# Mutating a minibinder against CidR

The target is CidR, a LysR family regulatory protein from Eubacteriales.

Target sequence: MNDKLDLGVVVEPFHNPKLELKTVFRSEAVLAVSKDHRFADRKEIDFAALKEEPMLAVSKDYMYYDQVILYCQKAGFTPNIVFHSSQWDILLEMAAENQGVTIIGKPLVEKMYSERLNCIHLKNPEFPWGLGVIYKKGRPLTVPMKCFLALCGEDL

Starting binder: QDEVVGEREFKAGNHRFRVRRLRFRDNGVIFVIIRDDEDEDEDEDEEDLRAVLRRILKWILDFALQ

This is the structural model for those sequences.
Amino acid sequence: MNDKLDLGVVVEPFHNPKLELKTVFRSEAVLAVSKDHRFADRKEIDFAALKEEPMLAVSKDYMYYDQVILYCQKAGFTPNIVFHSSQWDILLEMAAENQGVTIIGKPLVEKMYSERLNCIHLKNPEFPWGLGVIYKKGRPLTVPMKCFLALCGEDL
Amino acid sequence: QDEVVGEREFKAGNHRFRVRRLRFRDNGVIFVIIRDDEDEDEDEDEEDLRAVLRRILKWILDFALQ
């Protein structure tokens, strides 16, 4: 960050001891499956149940890819990734056609694919997903920073 | 191997911001908001400031919720 940077927006969880973080929006990552998938009627599922599922994932260049790998490793397995894309809509279309499952932020599925995909809560571990605003510790908040933070609280 | 993969300018009155989208493996930073103006005599346009920042927030949220 250079000296003129006011704010950053990050995906939580996020940790940096030199930065303040204000959560803007909290949700979760969920398993998105076709309504024809054998898990379709499940409300929740253990992460370990995914170890043999064909998984559709974002490209390896994305931080979210690393988070998916990390959470699968916490559950004791490496996921069977059969397809990568940098385009979320391709992943969701393939999942809707029952070509695999994908782990994705719950609001995205609910906003765009609620009639074609089921969201299944993941546990052991749970996968929090959120957005936060970051700024440097020890700096007084400028008027634009205060305004932006106030807007975040108002619109969410 | 971080990379700026997009940038959009937002303006209202004298308030000018560039918002950069970053492709990172390690950081978690999705968007960086950079103020481009040094002009302090326009602090009186608080409604313009709020309007431009609201557009920035909506753009970030729409992208993040896709």
């Amino acid at each position: 960050m250079n000296d003129k940077l006011d704010l950053g927006v990050v995906v939580e969880p996020f940790h940096n001891p030199k930065l303040e973080l204000k959560t803007v929006f909290r949700s979760e990552a969920v398993l998105a499956v076709s309504k024809d998938h054998r898990f379709a009627d499940r409300k929740e599922i253990d992460f370990a149940a995914l170890k043999e599922e064909p998984m559709l994932a974002v490209s390896k260049d994305y931080m979210y890819y690393d988070q998916v790998i990390l959470y699968c490793q916490k559950a004791g397995f490496t996921p069977n990734i059969v397809f990568h894309s940098s385009q979320w809509d391709i992943l969701l279309e393939m999942a809707a056609e029952n070509q695999g499952v994908t782990i994705i932020g719950k609001p995205l599925v609910e906003k765009m694919y609620s009639e074609r995909l089921n969201c299944i809560h993941l546990k052991n571990p749970e996968f929090p997903w959120g957005l936060g605003v970051i700024y440097k510790k020890g700096r007084p908040l400028t008027v634009p920073m205060k305004c932006f933070l106030a807007l975040c609280g108002e619109d969410l | 191997q971080d990379e700026v993969v997009g940038e959009r300018e937002f303006k209202a009155g004298n308030h000018r911001f560039r918002v950069r989208r970053l492709r990172f493996r390690d950081n978690g930073v999705i968007f960086v908001i950079i103020r481009d103006d040094e002009d302090e005599d326009e602090d009186e346009d608080e409604e313009d400031l709020r309007a431009v920042l609201r557009r920035i927030l909506k753009w970030i949220l729409d992208f993040a919720l896709q």

All structures and binding outcomes described here are computed predictions, with no laboratory measurement behind them.

## I30F, R50K, D62W and Q66E

The modelled interface deteriorated, and the starting design remained the baseline. In the binder's third strand, F30 reproduced isoleucine's backbone hydrogen bond to target V9 and its contact with V10. In the binder helix, K50 stayed positive but lost arginine's salt bridge to target E154 and its contact with C147. W62 reached target K111, while terminal E66 made no lasting contact.

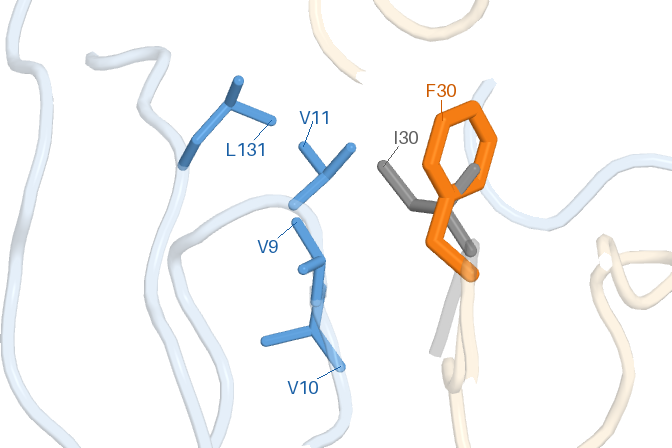
I30F beside target V9, V10, V11 and L131, with the old side chain gray, the new one orange and target residues blue, as in all close-ups. Throughout, dashed lines are the polar contacts of just the one model drawn; the text goes by what most predictions agree on, which may be fewer bonds.

## F17L, F24W, E38S and R54E

These mutations made the modelled interface deteriorate sharply. Binder R54 had rested against target L151 and paired with D155; glutamate lost the salt bridge and only grazed L151, suggesting that acid suits this acidic neighborhood poorly. The binder changed position, with loop residue W24 meeting target V11. L17 and S38 gave up marginal contacts.

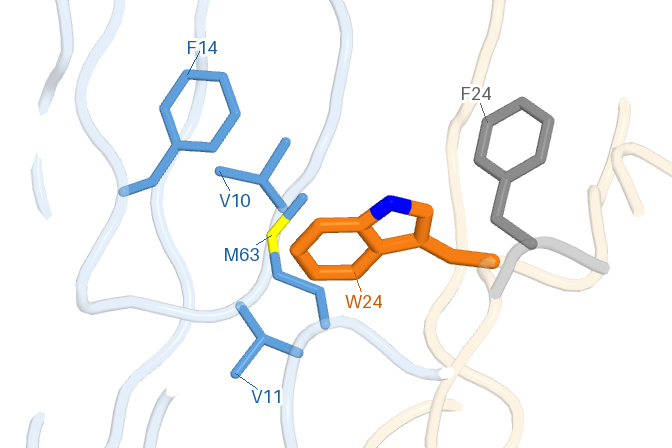
F24W near target V10, V11, F14 and M63, with the old binder overlaid on the new pose.

## N27D, G28T, E38W and Q66Y

The modelled interface was essentially unchanged, so the baseline stayed. Three larger loop residues found partners on the target: T28 met F14, W38 met P144, and Y66 lay against W88 and L108, with a backbone hydrogen bond to W88. D27 remained peripheral, and binder R50 lost target L151. Added contacts alone did not guarantee a predicted gain.

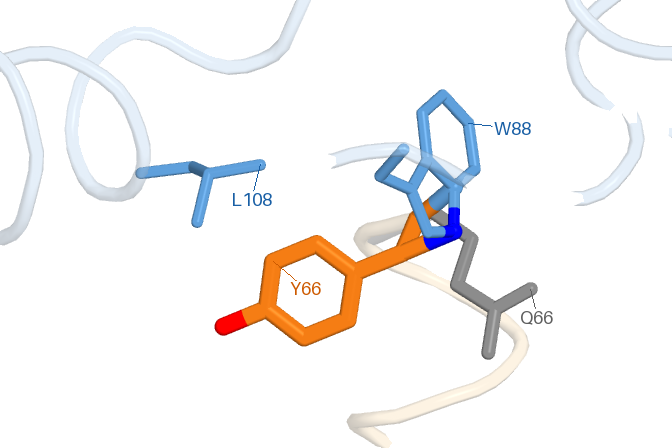
Q66Y beside target W88 and L108, with the old binder overlaid on the new pose.

## N27R, F31Y, I34V and L53F

Here the modelled interface deteriorated. Helix residue F53 kept leucine's target partners, P144, C147 and F148, and added L5. However, the binder moved, its R50 and L57 leaving target L151 and its A64 leaving L131. The larger ring may have disturbed the helix's seating. R27 reached target F14, while Y31 and V34 behaved much like their predecessors.

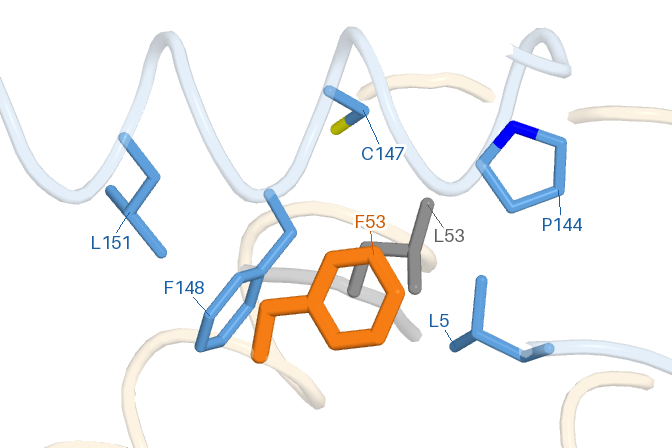
L53F among target L5, P144, C147, F148 and L151.

## R23L, L49R, R50E and R54E

A large deterioration of the modelled interface followed. Reversing the charges at binder positions 50 and 54 removed the salt bridges to target E154 and D155 and probably introduced repulsion. On the same helix, R49 gave up leucine's close nonpolar contact with target P144. L23 lost only a faint contact with target Y62.

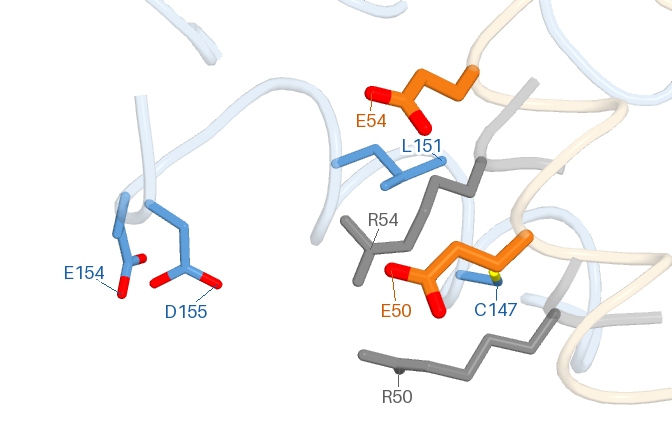
R50E and R54E opposite target C147, L151, E154 and D155.

## F31R, R35F, R54M and L65V

The modelled interface deteriorated with this set. In the binder's third strand, R31 lost the backbone hydrogen bond to target V9 and F35 left P144. M54 could not form arginine's salt bridge. The binder settled differently, and the shorter V65 kept target W129 but exchanged F25 and P107 for W88 and L108.

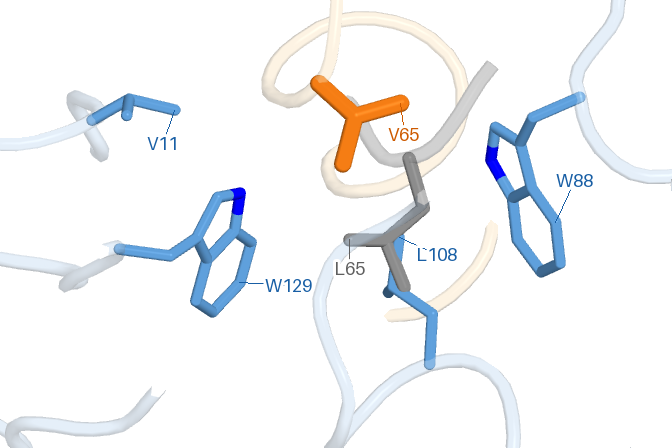
L65V near target V11, W88, L108 and W129, with the old binder overlaid on the new pose.

## R23P, R25D, F31K and R35D

This design's modelled interface deteriorated. K31 lost its backbone bond to target V9, and the strand appeared to slip: binder V32 took over the hydrogen bond to target L7 from I33, which also left F148. D25 lost arginine's contact with target D61, plausibly through repulsion, and D35 lost P144. P23 had no stable partner.

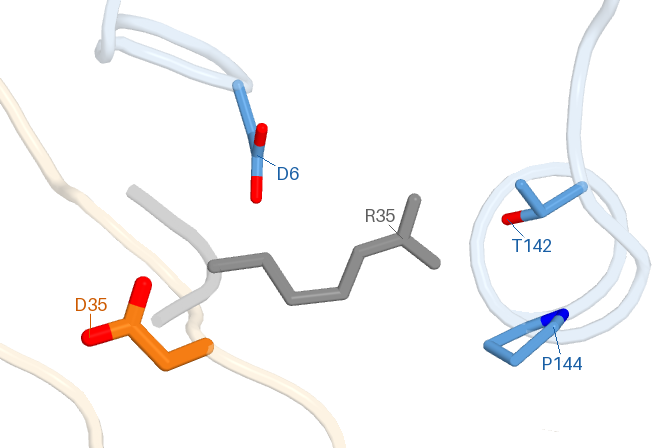
R35D near target D6, T142 and P144.

## D26K, N27T, V29I and L61I

The modelled interface improved, and this design became the baseline. Binder D26 had made no lasting contact, whereas K26 hydrogen-bonded to the backbones of target K60 and D61 and formed a salt bridge with D66. A positive residue probably suits this acidic patch better. Neighboring binder R25 gained a backbone bond to target M63.

The slightly larger I29 kept target V10 and added I134. In the helix, I61 traded target L156 for V24, while binder L57 picked up L156 and I56 reached F148. T27 remained marginal, and R54 lost its bridge to target D155. The gain cannot be assigned to any one mutation.

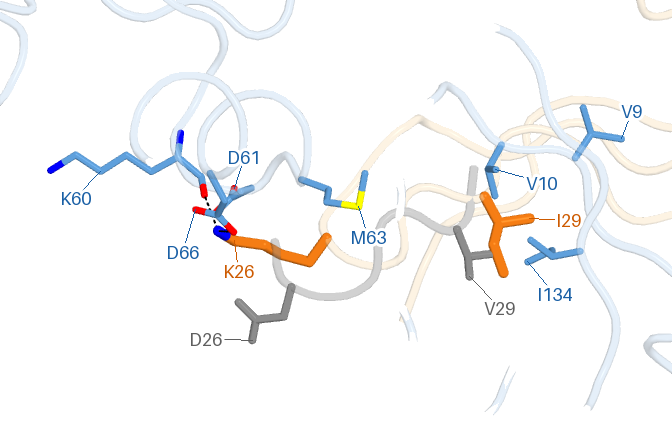
V29I and D26K with target V9, V10, K60, D61, M63, D66 and I134.

## R16V, R23P, R25E and F31H

Against the new baseline, the modelled interface deteriorated. Binder F31 had both covered and hydrogen-bonded to target V9; the more polar H31 did neither, and I33 lost its backbone bond to target L7. E25, near acidic target D61, lost the bond to M63. Positions 16 and 23 contributed little direct contact before or after.

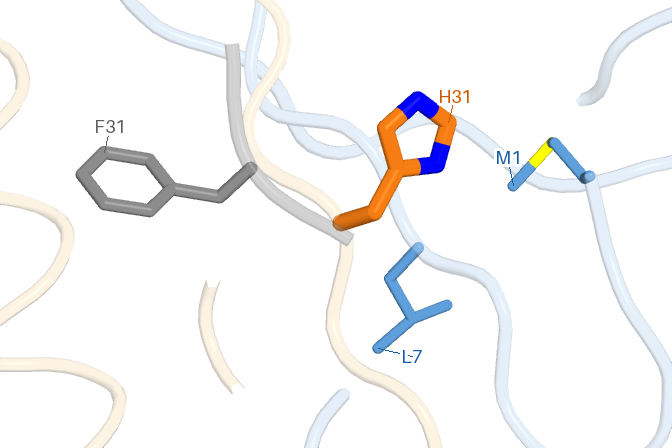
F31H near target M1 and L7, with the old binder overlaid on the new pose.

## V32S, I33F, I56V and L65A

The modelled interface deteriorated severely. F33 kept its backbone bond to target L7 but lost F148, which the shortened V56 now barely reached. A65 lost leucine's close fit against target F25 and P107, while S32 stayed marginal. Thinning the nonpolar contacts on both strand and helix probably explains the size of the loss.

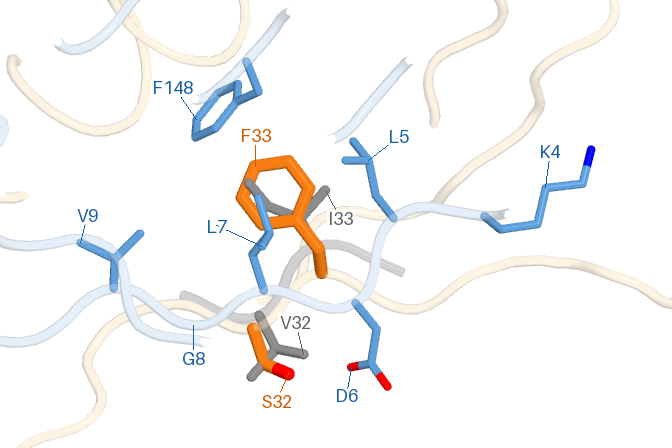
I33F and V32S beside target K4 through V9 and F148.

## F24L, I30V, F31V and Q66L

With these substitutions, the modelled interface deteriorated. L24 lost phenylalanine's aromatic contacts with target Y62 and Y64. The smaller V30 lost its backbone bond to target V9 and its contact with V11, and L66 left K111. V31 preserved both interactions with V9, so strand pairing there did not require a ring.

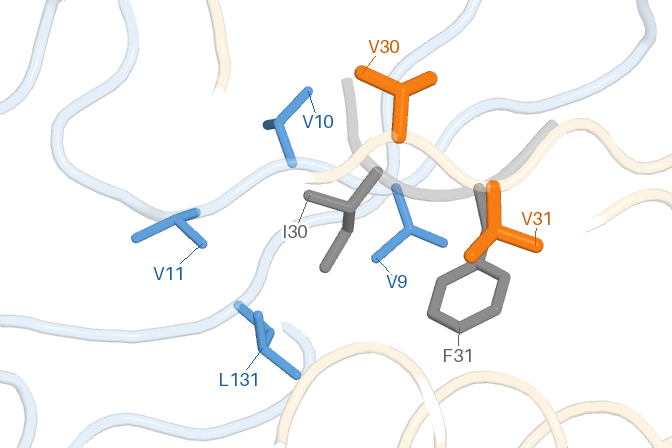
I30V and F31V beside target V9, V10, V11 and L131.

## F17S, K26R, I33F and L57D

The modelled interface deteriorated drastically. The binder could not be placed reliably, so its new contacts are unknown. L57D is a likely cause, because it put a charge where leucine had nestled among target F148, L151, C152 and L156. The design also replaced K26 and I33, both interface residues, and F17, which lacked a stable target partner.

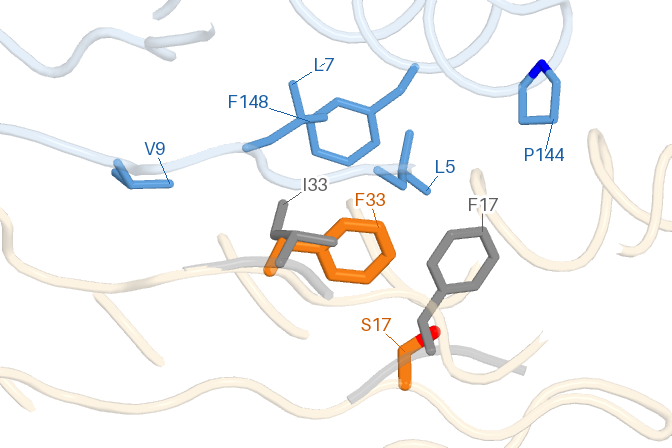
I33F and F17S with target L5, L7, V9, P144 and F148.

## K26G, I33R, D37L and Q66S

Deterioration of the modelled interface accompanied these mutations. G26 lost lysine's bonds to target K60, D61 and D66. R33, a charged residue at a nonpolar site, lost both F148 and the backbone bond to L7 on the target. The binder shifted, and its I30 also unpaired from target V9. S66 left target K111, while L37 found no partner.

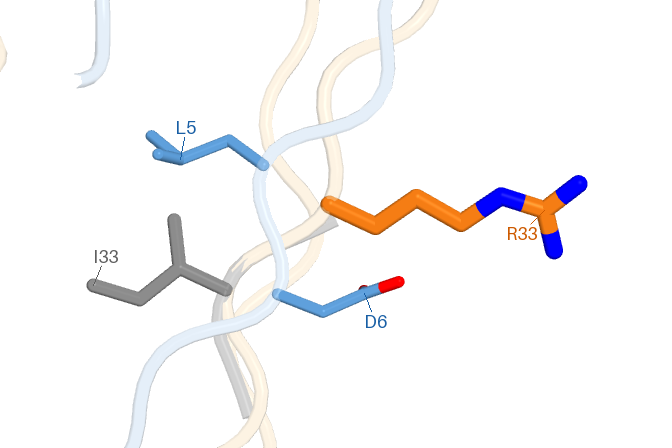
I33R near target L5 and D6, with the old binder overlaid on the new pose.

## F31D, I33V, R50A and L57A

The modelled interface deteriorated greatly. A57 retained only F148 of leucine's target partners, and A50 lost C147 and the salt bridge to E154. D31 and V33 kept their backbone bonds but lost their side-chain contacts with target V9 and F148, respectively. The binder moved, suggesting that these hydrogen bonds could not hold it in place without the surrounding side chains.

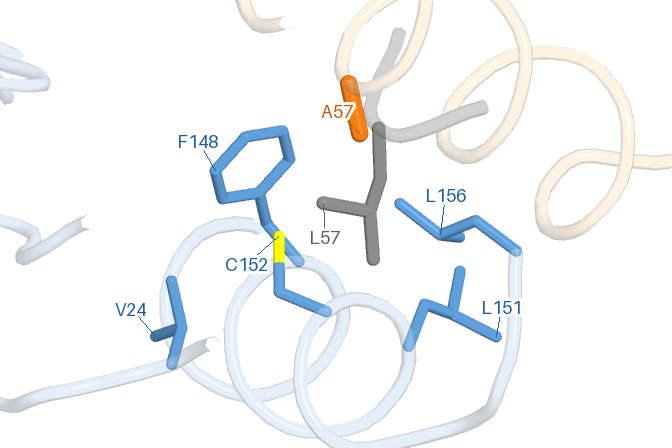
L57A facing target V24, F148, L151, C152 and L156.

## K26N, I30M, D37H and L57I

For this design, the modelled interface deteriorated. Neutral N26 lost lysine's hydrogen bonds and salt bridge in the target's K60–D66 segment, perhaps the main cost. I57 kept all of leucine's partners, although binder L53 left target P144 and I56 left F148. M30 retained its backbone bond to target V9 and contact with V11, and H37 only brushed target D3.

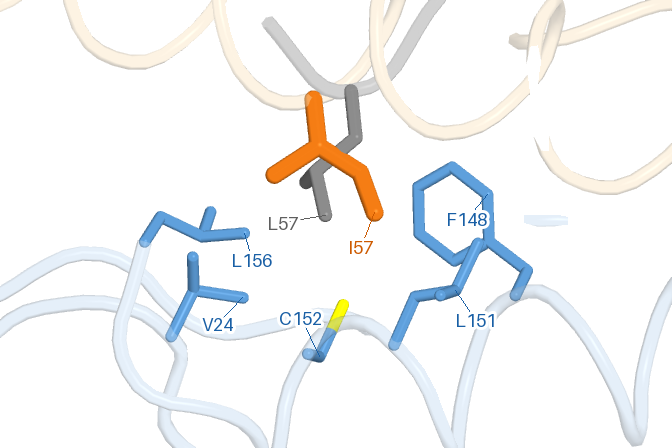
L57I among target V24, F148, L151, C152 and L156.

## I33Y, R35H, R54E and I56V

The outcome was a steep deterioration of the modelled interface. Bulky Y33 lay against target K4, abandoning F148 and the backbone bond to L7. E54 lost arginine's contact with target L151 and its salt bridge, which in this baseline ran to E154. H35 found no partner. V56 still reached target F148, so the strand and charge changes are likelier causes.

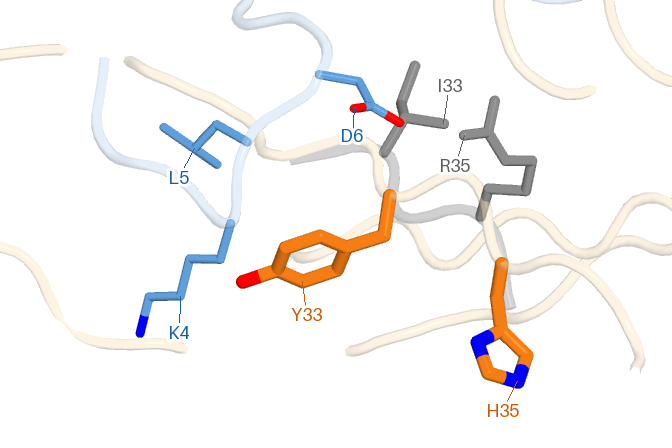
I33Y and R35H near target K4, L5 and D6, with the old binder overlaid on the new pose.

## R23N, F24M, R25N and L53F

The modelled interface deteriorated. F53 added target L151, but binder R50 lost that residue and I56 lost F148. As in the earlier L53F design, the ring appeared to gain contacts at its neighbors' expense. M24 traded target Y64 for W88, N25 preserved the backbone bond to M63, and N23 stayed peripheral.

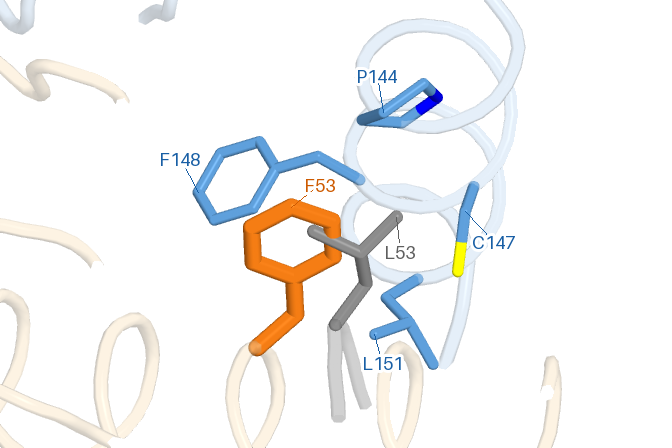
L53F against target P144, C147, F148 and L151.

## K26R, I33Y, R35Y and I61K

This combination caused the modelled interface to deteriorate. Despite its positive charge, R26 did not reproduce lysine's bonds, suggesting that shape also matters there. Y33 met target L5 but lost L7 and F148, and Y35 made no lasting contact. K61 exchanged a nonpolar contact with target V24 for a salt bridge to D155.

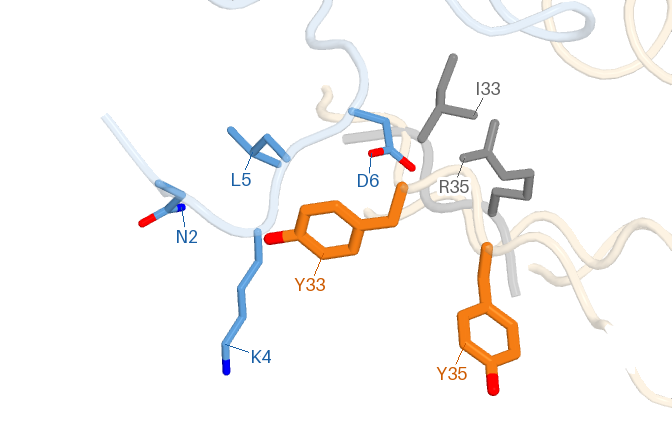
I33Y and R35Y near target N2, K4, L5 and D6, with the old binder overlaid on the new pose.

## R25H, I30L, R35M and A64V

The modelled interface improved, making this design the baseline. Binder R35 had only skimmed target D3 and P144. M35 formed a backbone hydrogen bond to target D6 and fitted among D6, L7, P144, M145 and F148. A flexible, uncharged chain probably suits this mostly nonpolar site better than the rings and charges tried there. Binder I33 also gained a backbone bond to target D6.

H25 added contact with target Y62 while keeping the bond to M63. L30 retained the bond to target V9 and contact with V11, and V64 stayed against L131. M35 showed the largest change in contacts, but its contribution was not isolated.

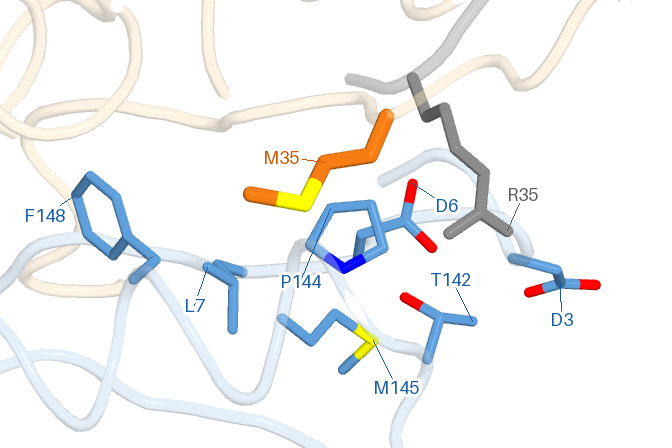
R35M among target D3, D6, L7, T142, P144, M145 and F148.

## The final design

The best design combined D26K, N27T, V29I and L61I with R25H, I30L, R35M and A64V. Its interface was confidently modelled and greatly improved over the start.

Final binder: QDEVVGEREFKAGNHRFRVRRLRFHKTGILFVIIMDDEDEDEDEDEEDLRAVLRRILKWIIDFVLQ

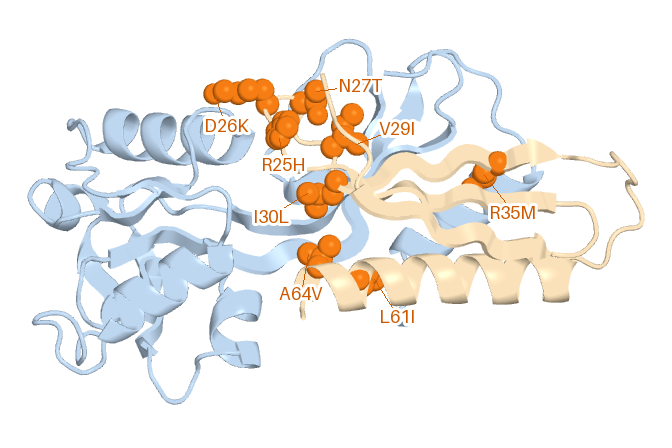
The final complex, with the target pale blue, the binder pale orange and side chains that differ from the start as orange spheres.

## What the predictions favor against CidR

The predictions favor a binder strand paired with target D6–V9 and supported by nonpolar side chains: leucine or isoleucine at 30, phenylalanine at 31, isoleucine at 33 and methionine at 35. Every replacement at 31 or 33 occurred in a poorer design, although always alongside other mutations.

On the binder helix, they favor aliphatic residues, with L49, L53, I56 and L57 covering the target's P144–L156 stretch, I61 against V24, and L65 against F25, P107 and W129. R50 and R54 complement the target's acidic end around E154. In the binder loop, the preferred residues are F24 against target Y62 and Y64, H25 and K26 bonded to the K60–M63 backbone, and I29 against V10 and I134.

The models argue against acids at binder positions 25, 50 and 54, charges at 31, 33 and 57, rings at 33, 35 and 53, and shortening L57 or L65. New peripheral contacts appear to be worth little when they come at the cost of strand pairing or the helix's nonpolar fit.